# Fitting a nanobody to a bacterial ASCH domain-containing protein

The nanobody covered a patch of helices and loops on a bacterial ASCH domain-containing protein. The helices offered aromatic and acidic side chains, while a neighbouring glycine-rich loop offered mostly backbone.

Target sequence: MKAFTVYQPYAHAIVAGVKHYETRPRRTHIRGRVAVHAGRLDEVQATKHLTNGEFWAVLEAAGGGGNLPRGAVIGTVEIVDCVPVEELVDSLDNRERLLGDYSPGRFAWVLQNPVMFKTPIPAHGKQGWWNWEEPT

Starting nanobody: EVQLVESGGGLVQPGRSLTLSCAASGFTVSDYVMGWYRQAPGKQRELVAAIYYDRLQYADSVKGRFTISRDNAKNSIYLQMNSLRPEDTALYYCARLVFYNPLSPDVWGQGTQVTVSS

The predicted pose of the binder on its target:
């Protein structure tokens, strides 16, 4: 299964079904069900560019407290489209805007049908798209 | 077993200081969002302060007067309360949050009473 790595709390937000777009600098042609890998970088380091108020707002929007899994595949999600962020920014609600980088020139992966695993599966992530060997 | 035990409440005069302590067992406090809540008579519990790693949050009514801190070696959190006012009179609870949205702590302490009175 194809997998992508994203840092907490954003990885949790995807599999919890509250983050419907994943933005990246480049378009993807990948479609269908993919694994969501939570990177090893902790939430504070992943959000170091935010003010203190922004950090707490992002954490609230993601729906996670502490103890979010890292260095693991935490679920799956379906990629159904990839669009320029410029097509979205005027229609985004505040929660979605807090959970992503919608800077001009980026592309949004349109996400549907999230699945959160009951038990995260430890794995080493890689940059970009990588192949995750699903346990049997 | 997961437990939170508060201590350090008491009767103090306005303008004085008090330090609350919360000892945790059954989990590691640094892995969670931890908070102090308070409940005055006839009111709902309200968040007073929260801590996660080096990120701190305070209610506007206590900002600049109260300080939350964590001691990982003692698996404990603290609330330093300075310049206490009669309106700070409440039952103070330590809490662990698992899911911040909605704001719903999953473990509560028994509470410690703080009374600020002449």
């Amino acid at each position: 299964m194809k997998a992508f790595t994203v840092y907490q709390p954003y990885a949790h937000a995807i599999v919890a079904g509250v983050k419907h777009y994943e933005t990246r600098p480049r378009r993807t042609h990948i479609r269908g069900r993919v694994a969501v890998h939570a990177g090893r970088l902790d939430e504070v380091q992943a959000t170091k560019h935010l003010t203190n108020g922004e950090f707490w707002a992002v954490l609230e929007a993601a729906g996670g407290g502490g103890n979010l899994p890292r260095g693991a595949v935490i679920g799956t999600v379906e990629i159904v489209d990839c669009v320029p962020v410029e097509e979205l920014v005027d229609s985004l609600d505040n929660r979605e805007r807090l959970l992503g980088d919608y800077s001009p020139g980026r592309f949004a992966w349109v996400l549907q049908n999230p699945v959160m695993f009951k038990t995260p599966i430890p794995a080493h992530g890689k940059q970009g798209w990588w192949n995750w060997e699903e346990p049997t | 077993e997961v437990q939170l035990v508060e201590s350090g409440g008491g009767l103090v005069q306005p303008g004085r200081s008090l330090t609350l302590s919360c000892a945790a067992s059954g989990f590691t406090v640094s892995d969670y969002v931890m908070g102090w809540y308070r409940q005055a008579p006839g009111k709902q519990r309200e968040l007073v302060a929260a801590i996660y790693y080096d990120r701190l949050q305070y209610a506007d009514s206590v900002k600049g007067r109260f300080t939350i801190s964590r001691d990982n070696a003692k698996n404990s959190i603290y609330l330093q309360m300075n310049s206490l006012r009669p309106e700070d009179t409440a039952l103070y609870y330590c809490a662990r949050l698992v899911f911040y949205n909605p704001l719903s702590p999953d473990v509560w302490g028994q509470g410690t009473q703080v009374t600020v009175s002449s």

All structures and outcomes here were computed, not measured, and real binding may differ. Numbering runs sequentially along each chain and follows no antibody scheme.

Each design was built on the running best, initially the starting nanobody, and its replacements were kept only if predicted binding improved. Replaced residues always belong to the binder, and the residues they touched belong to the target.

## The helical face and its rim

The first design put tyrosine in place of Val33, which rested on the target's Trp56 and Gly65, and histidine in place of Tyr100, which grazed Gly63 and Gly64. Predicted binding deteriorated versus the running best. No reliable pose emerged, but tyrosine may have been too bulky beside Trp56.

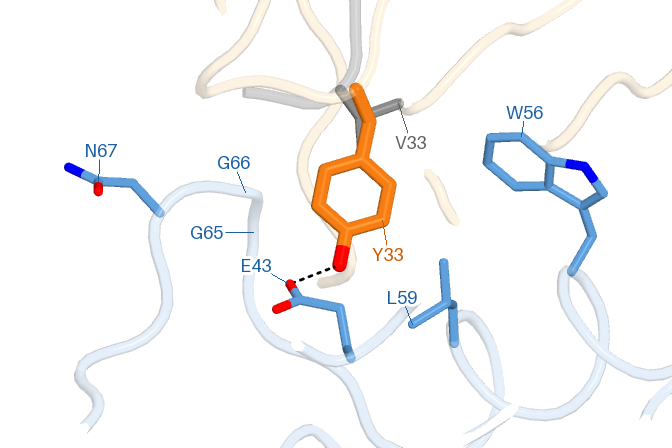
Tyrosine (orange, new) in place of Val33 (gray, old), near target Trp56 and Gly65 (blue). Dashes in these pictures mark polar contacts in a single prediction; the text counts only contacts that most of the models share.

Next came arginine in place of Tyr52, lysine in place of Arg55 and methionine in place of the lightly engaged Tyr100. Tyr52 had hydrogen-bonded to Glu43, Arg55 to the backbone of Thr47 and Leu50, and both had lain against Phe55 and Trp56. The model expected binding to fall. The new contacts were uncertain, though lysine, despite keeping the charge, cannot reproduce arginine's flat array of hydrogen-bond donors.

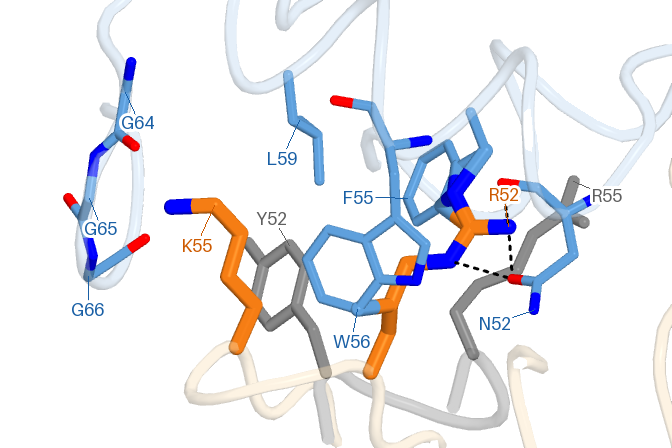
Arginine and lysine in place of Tyr52 and Arg55, near target Phe55 and Trp56.

Asparagine in place of the backbone-binding Arg55 was paired with lysine in place of Asn101, which brushed Arg95. As a result, predicted affinity was lost. The binder could not be placed reliably; asparagine was perhaps too short to span arginine's partners.

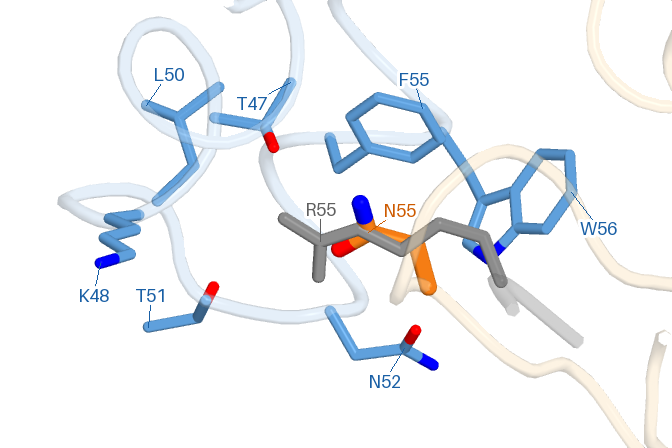
Asparagine in place of Arg55, near target Thr47, Leu50 and Phe55.

Histidine went in place of both Tyr52, the partner of Glu43, and Tyr53, which leaned on Asp42 and Val44. Under these replacements, the modelled interface became weaker. Its geometry was unresolved, but smaller rings may have covered the helices less well.

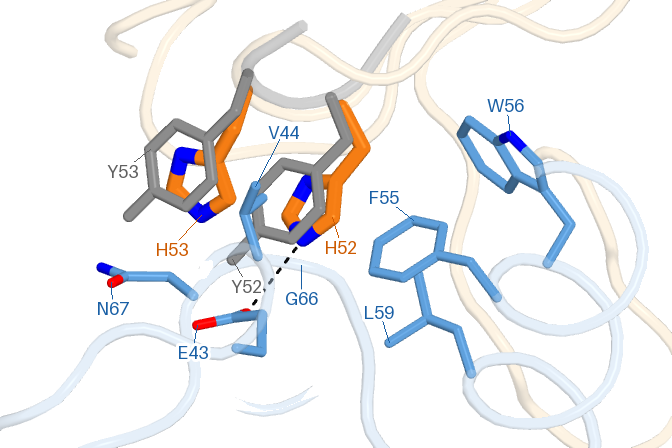
Histidines in place of Tyr52 and Tyr53, near target Glu43, Val44 and Phe55.

Another design put phenylalanine in place of Tyr32, which touched Asn67, and glycine in place of both Asp54, which skimmed Val44, and the backbone-binding Arg55. Computed binding deteriorated, with no dependable pose. The glycines removed side-chain contacts and may also have loosened CDR2.

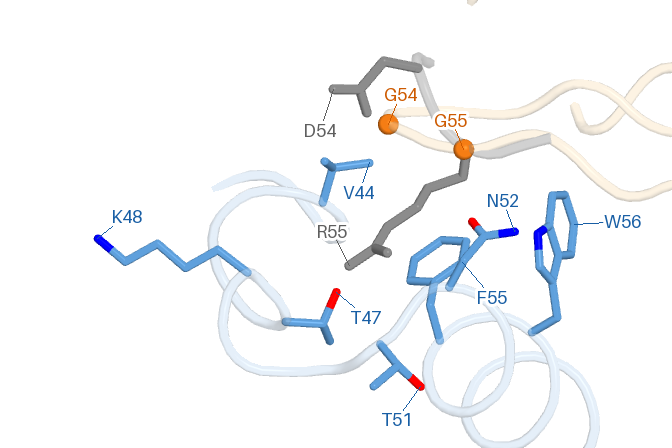
Glycines in place of Asp54 and Arg55, overlaid on the earlier pose near target Val44 and Phe55.

Glycine in place of Tyr32, aspartate in place of Tyr53 and glutamine in place of Arg55 revisited those same contacts. With them came aspartate in place of Leu56, whose backbone hydrogen-bonded to the target's Asn52 and Trp56. The model expected binding to fall. The arrangement was unclear, although added negative charge near target Asp42 and Glu43 could have been repelled.

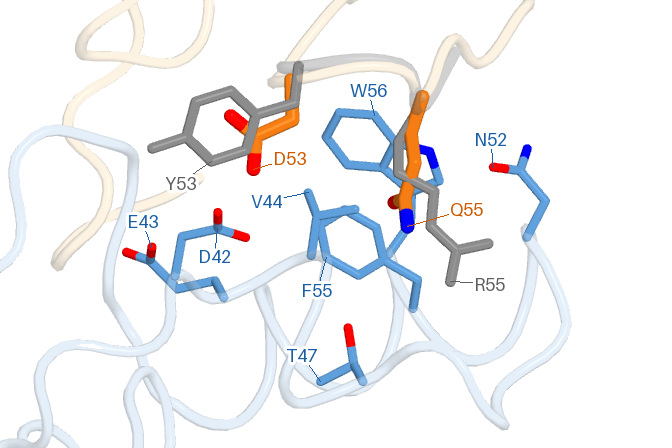
Glutamine and aspartate in place of Arg55 and Tyr53, overlaid on the earlier pose near target Asp42 and Phe55.

At the rim, asparagine went in place of Asp31, which shared a backbone hydrogen bond with Asn67, and glutamine in place of Tyr53, which covered Asp42 and Val44. Predicted affinity was lost. Without a trustworthy pose, the missing ring was only a possible cause.

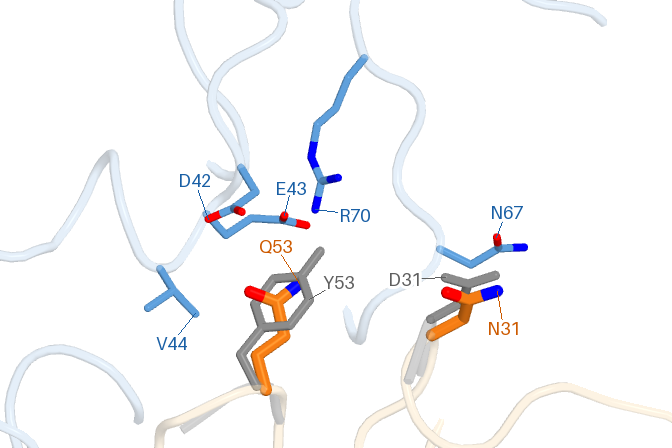
Glutamine and asparagine in place of Tyr53 and Asp31, near target Val44 and Asn67.

## Along the glycine-rich loop

Lysine in place of Gln57, which lay on Trp56, accompanied isoleucine in place of Phe99, which touched His12, Gly63 and Gly64. Under this pair, the modelled interface became stronger, and the design became the running best. Lys57 kept the Trp56 contact, while Ile99 settled against Leu59, Glu60 and Gly63 through Gly65; binder Tyr53 left Asp42. The branched side chain may have suited the junction of helix and loop, but neither replacement was tested alone.

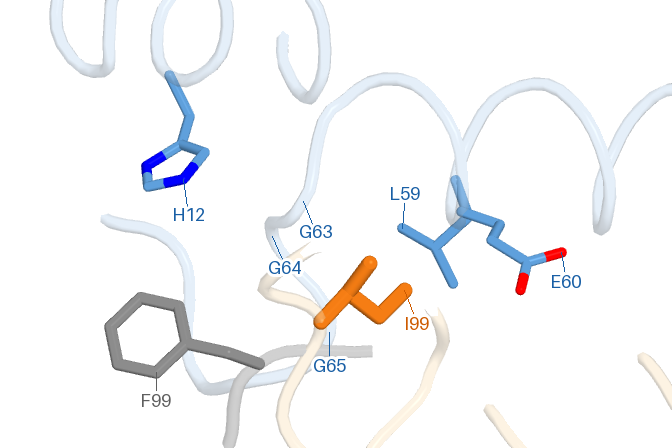
Isoleucine in place of Phe99, near target Leu59, Glu60 and Gly64.

Phenylalanine then went in place of both Ala50, which grazed Trp56, and Tyr52, now against Phe55, Trp56 and Leu59. Glutamine in place of Lys57 and tyrosine in place of Ile99 altered the positions just described. Predicted binding deteriorated versus the running best. The pose was uncertain; crowding at position 50 or losing the hydroxyl at 52 might have contributed.

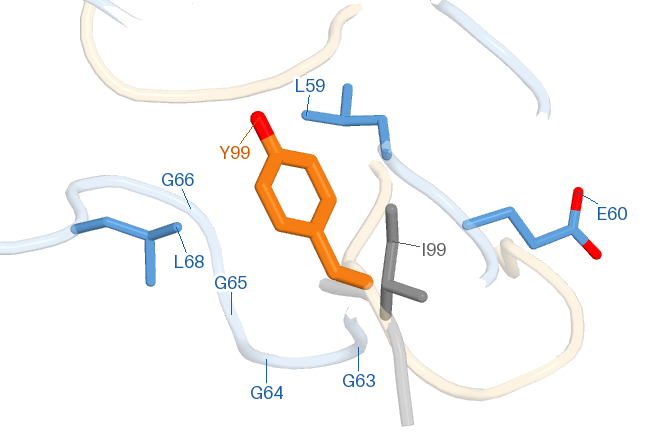
Tyrosine in place of Ile99, near target Leu59, Glu60 and Gly65.

The next design used threonine in place of Tyr32, beside Asn67, and proline in place of Tyr52, on the aromatic patch. The model expected binding to fall sharply and could not position the binder with confidence. Proline removed a broad packing surface and may have distorted CDR2.

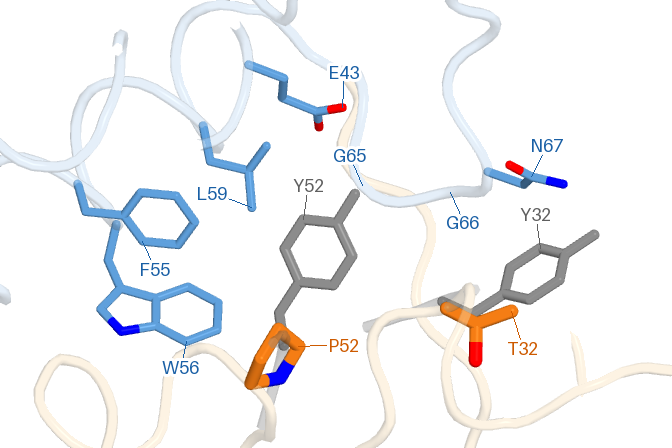
Proline and threonine in place of Tyr52 and Tyr32, overlaid on the earlier pose near target Phe55 and Asn67.

Isoleucine went in place of Val33, on Trp56, and phenylalanine in place of Ile99, at the helix-loop junction. Alongside came glycine in place of Asn101, which brushed Arg95, and threonine in place of Leu103, whose backbone bonded to Glu60. Predicted affinity was gained, and all four were carried forward.

Ile33 reached Gly65 and Gly66 as well as Trp56, Phe99 met His12 and Leu68, Gly101 skimmed Gly63, and Thr103 had no lasting partner. Binder Tyr53 regained Asp42, while Tyr52 left Trp56. Modest growth at position 33 may have filled space without tyrosine's bulk, though the credit could not be divided.

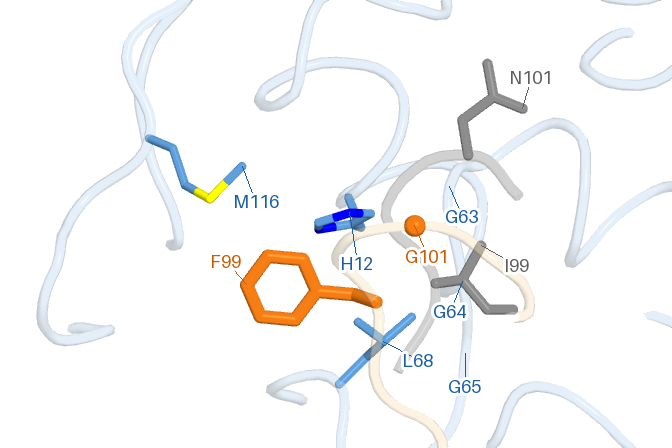
Phenylalanine and glycine in place of Ile99 and Asn101, near target His12, Gly63 and Leu68, with the old binder overlaid on the new pose.

Glutamine in place of Asp31, the backbone partner of Asn67, was combined with histidine in place of Tyr53, on Asp42 and Val44. The modelled interface became neither clearly stronger nor weaker, so the running best stood. Gln31 only grazed Asn67, and His53 kept Val44. Binder Tyr32 and Tyr52 lost hydrogen bonds to Asn67 and Glu43 respectively, and Arg55 left Val44. The contacts did not explain why these losses cost so little.

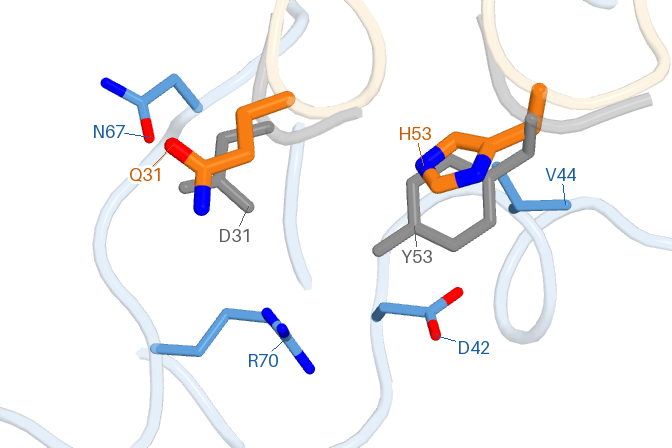
Histidine and glutamine in place of Tyr53 and Asp31, near target Val44 and Asn67.

Glutamate was then tried in place of Asp31, beside Asn67, with leucine in place of the unengaged Thr103. Predicted binding improved over the running best, and both were kept. Glu31 preserved the backbone bond, and Leu103 found no stable contact. The benefit may have been indirect, since binder Tyr52 regained Trp56 and Phe99 reached Glu60 and Gly63.

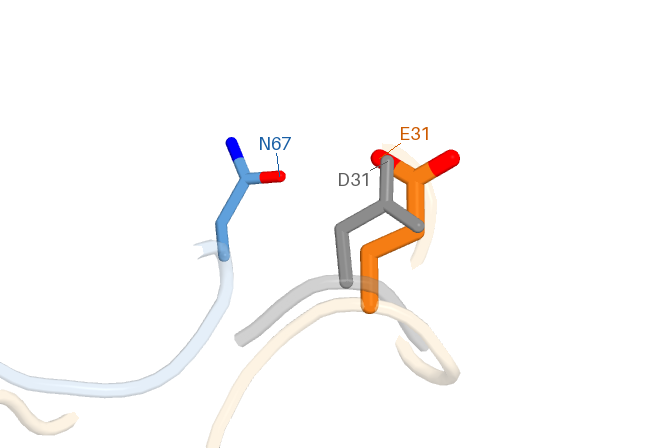
Glutamate in place of Asp31, beside target Asn67.

## The aromatic patch and the adjoining loop

Isoleucine went in place of Leu56, whose backbone bonded to target Asn52 and Trp56, and asparagine in place of Lys57, which lay on Trp56. The model expected binding to fall. Asn57 still touched Trp56, but Ile56 bonded only to Asn52. Branching closer to the backbone may have disturbed its alignment.

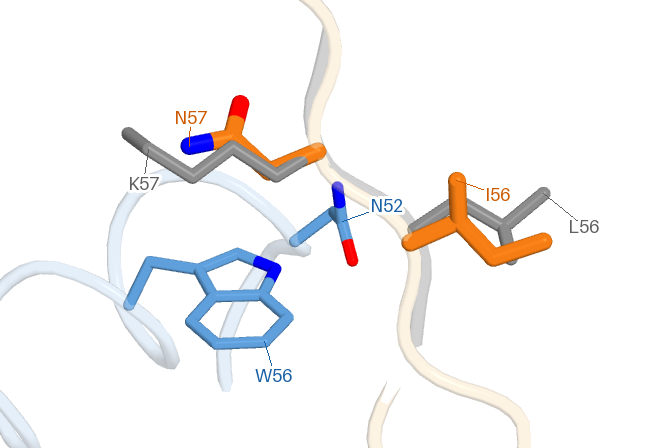
Isoleucine and asparagine in place of Leu56 and Lys57, near target Asn52 and Trp56.

Lysine was put in place of Tyr52, which bridged Glu43 and the aromatic patch, and tyrosine in place of Phe99, which touched Trp56, Leu59, Glu60, Gly63 and Gly64. As a result, computed affinity was lost. Lys52 formed a salt bridge with Glu43 but packed only against Phe55. Tyr99 retained Leu59, Glu60 and a backbone bond to Gly64, while binder Glu31 and Tyr32 lost their hydrogen bonds to Asn67. The charge pair, even with a new bond from binder Tyr53 to Glu43, apparently could not repay these losses.

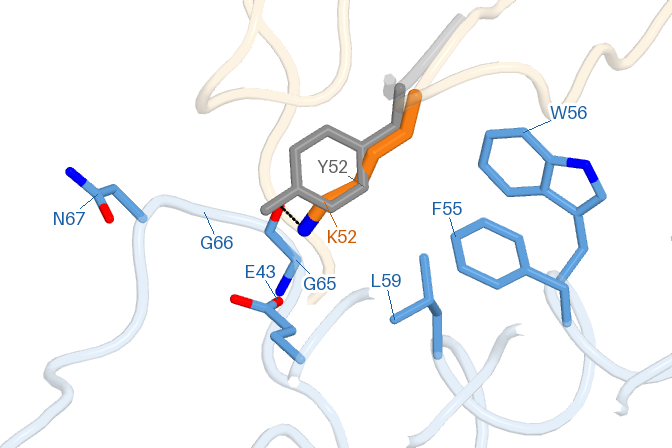
Lysine in place of Tyr52, near target Glu43, Phe55 and Trp56.

Leucine in place of Tyr52 and histidine in place of Arg55 changed two residues resting on Val44, Phe55 and Trp56. Under them, the predicted interface became weaker. Leu52 kept the aromatic contacts but could not bond to Glu43. His55 bonded to Asn52 and the Thr47 backbone but no longer to Leu50, and binder Phe99 lost its bond to Gly64. This site probably needed reach and hydrogen bonding together.

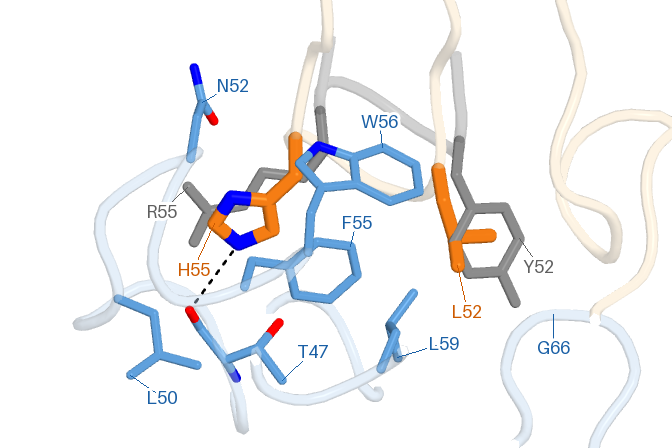
Histidine and leucine in place of Arg55 and Tyr52, near target Thr47, Asn52 and Phe55.

Threonine in place of Arg55, which held the Thr47 and Leu50 backbone, came with asparagine in place of Phe99, at the helix-loop junction. Predicted binding deteriorated greatly, leaving no credible pose. Short polar side chains likely stripped packing from both regions at once.

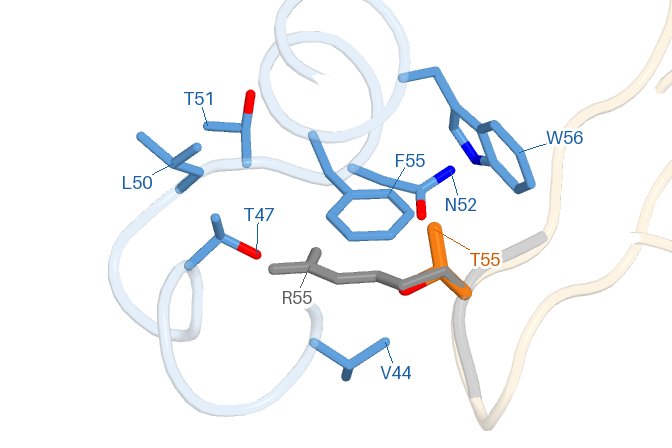
Threonine in place of Arg55, overlaid on the earlier pose near target Thr47, Leu50 and Phe55.

Within CDR3, glutamine went in place of Val98, which rested on Gly65, isoleucine in place of Phe99, whose backbone bonded to Gly64, and asparagine in place of Asp106, which had no lasting contact. The model expected binding to rise greatly, and all three were kept.

Gln98 only brushed Gly65 and Asn106 remained unengaged, but Ile99 formed a backbone bond with Gly65 and lay against Asn67 and Leu68. Binder Tyr100 gained His12 and Leu68, and Arg55 bonded to Asn52 as Leu56 released it. CDR3 seemed to have found a better seat along the loop, though no single replacement could be credited.

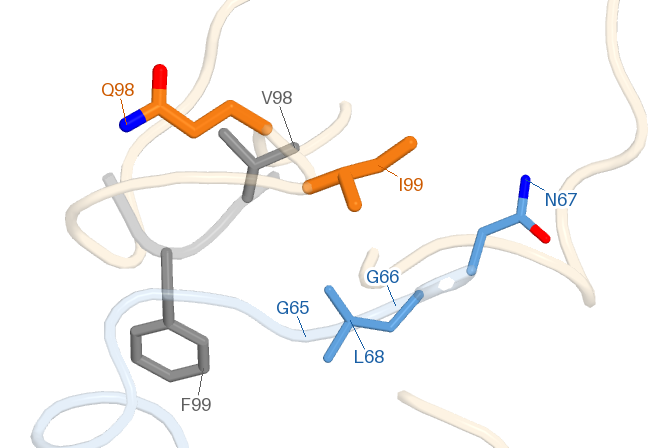
Isoleucine and glutamine in place of Phe99 and Val98, near target Gly65 through Leu68, with the old binder overlaid on the new pose.

## The whole interface

That design was the best overall, with a confidently modelled interface and far better predicted binding than the start. It carried Glu31, Ile33, Lys57, Gln98, Ile99, Gly101 and Asn106.

Final nanobody: EVQLVESGGGLVQPGRSLTLSCAASGFTVSEYIMGWYRQAPGKQRELVAAIYYDRLKYADSVKGRFTISRDNAKNSIYLQMNSLRPEDTALYYCARLQIYGPLSPNVWGQGTQVTVSS

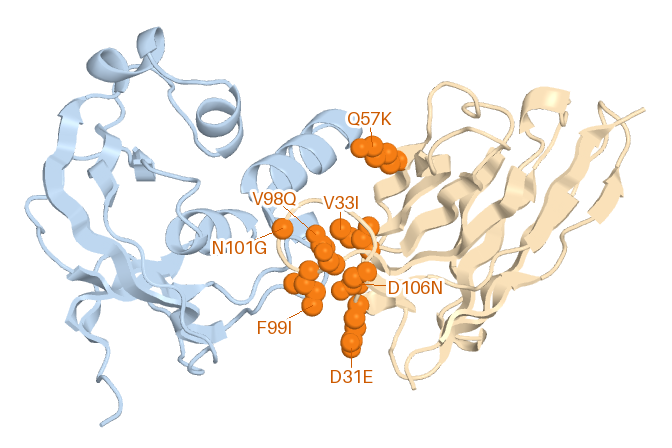
The final complex, with the target pale blue, the binder pale orange and side chains that differ from the start as orange spheres.

On the helical face, the predictions favored keeping binder Tyr52, whose ring packed against Phe55 while it hydrogen-bonded to Glu43, and Arg55, which crossed Phe55 and Trp56 to reach the Thr47 and Leu50 backbone. Every design that replaced either fared worse, although always with other replacements present. Around target Trp56, they favored a medium-sized hydrophobic residue at binder position 33, leucine at 56 and a long side chain at 57. At 53, tyrosine was retained, though histidine was tolerated in one setting.

Along the glycine-rich loop, the favored design relied on backbone hydrogen bonds from binder positions 31, 99 and 101, flanked by Tyr100 on His12 and Leu68 and by Leu103 on Leu59 and Glu60. Position 99 appeared to need a hydrophobic side chain, with isoleucine and phenylalanine each featuring in improved designs. The predictions disfavored combinations that put tyrosine or asparagine at 99, large rings at 33 or 50, or glycine, proline or extra acidic residues in CDR2.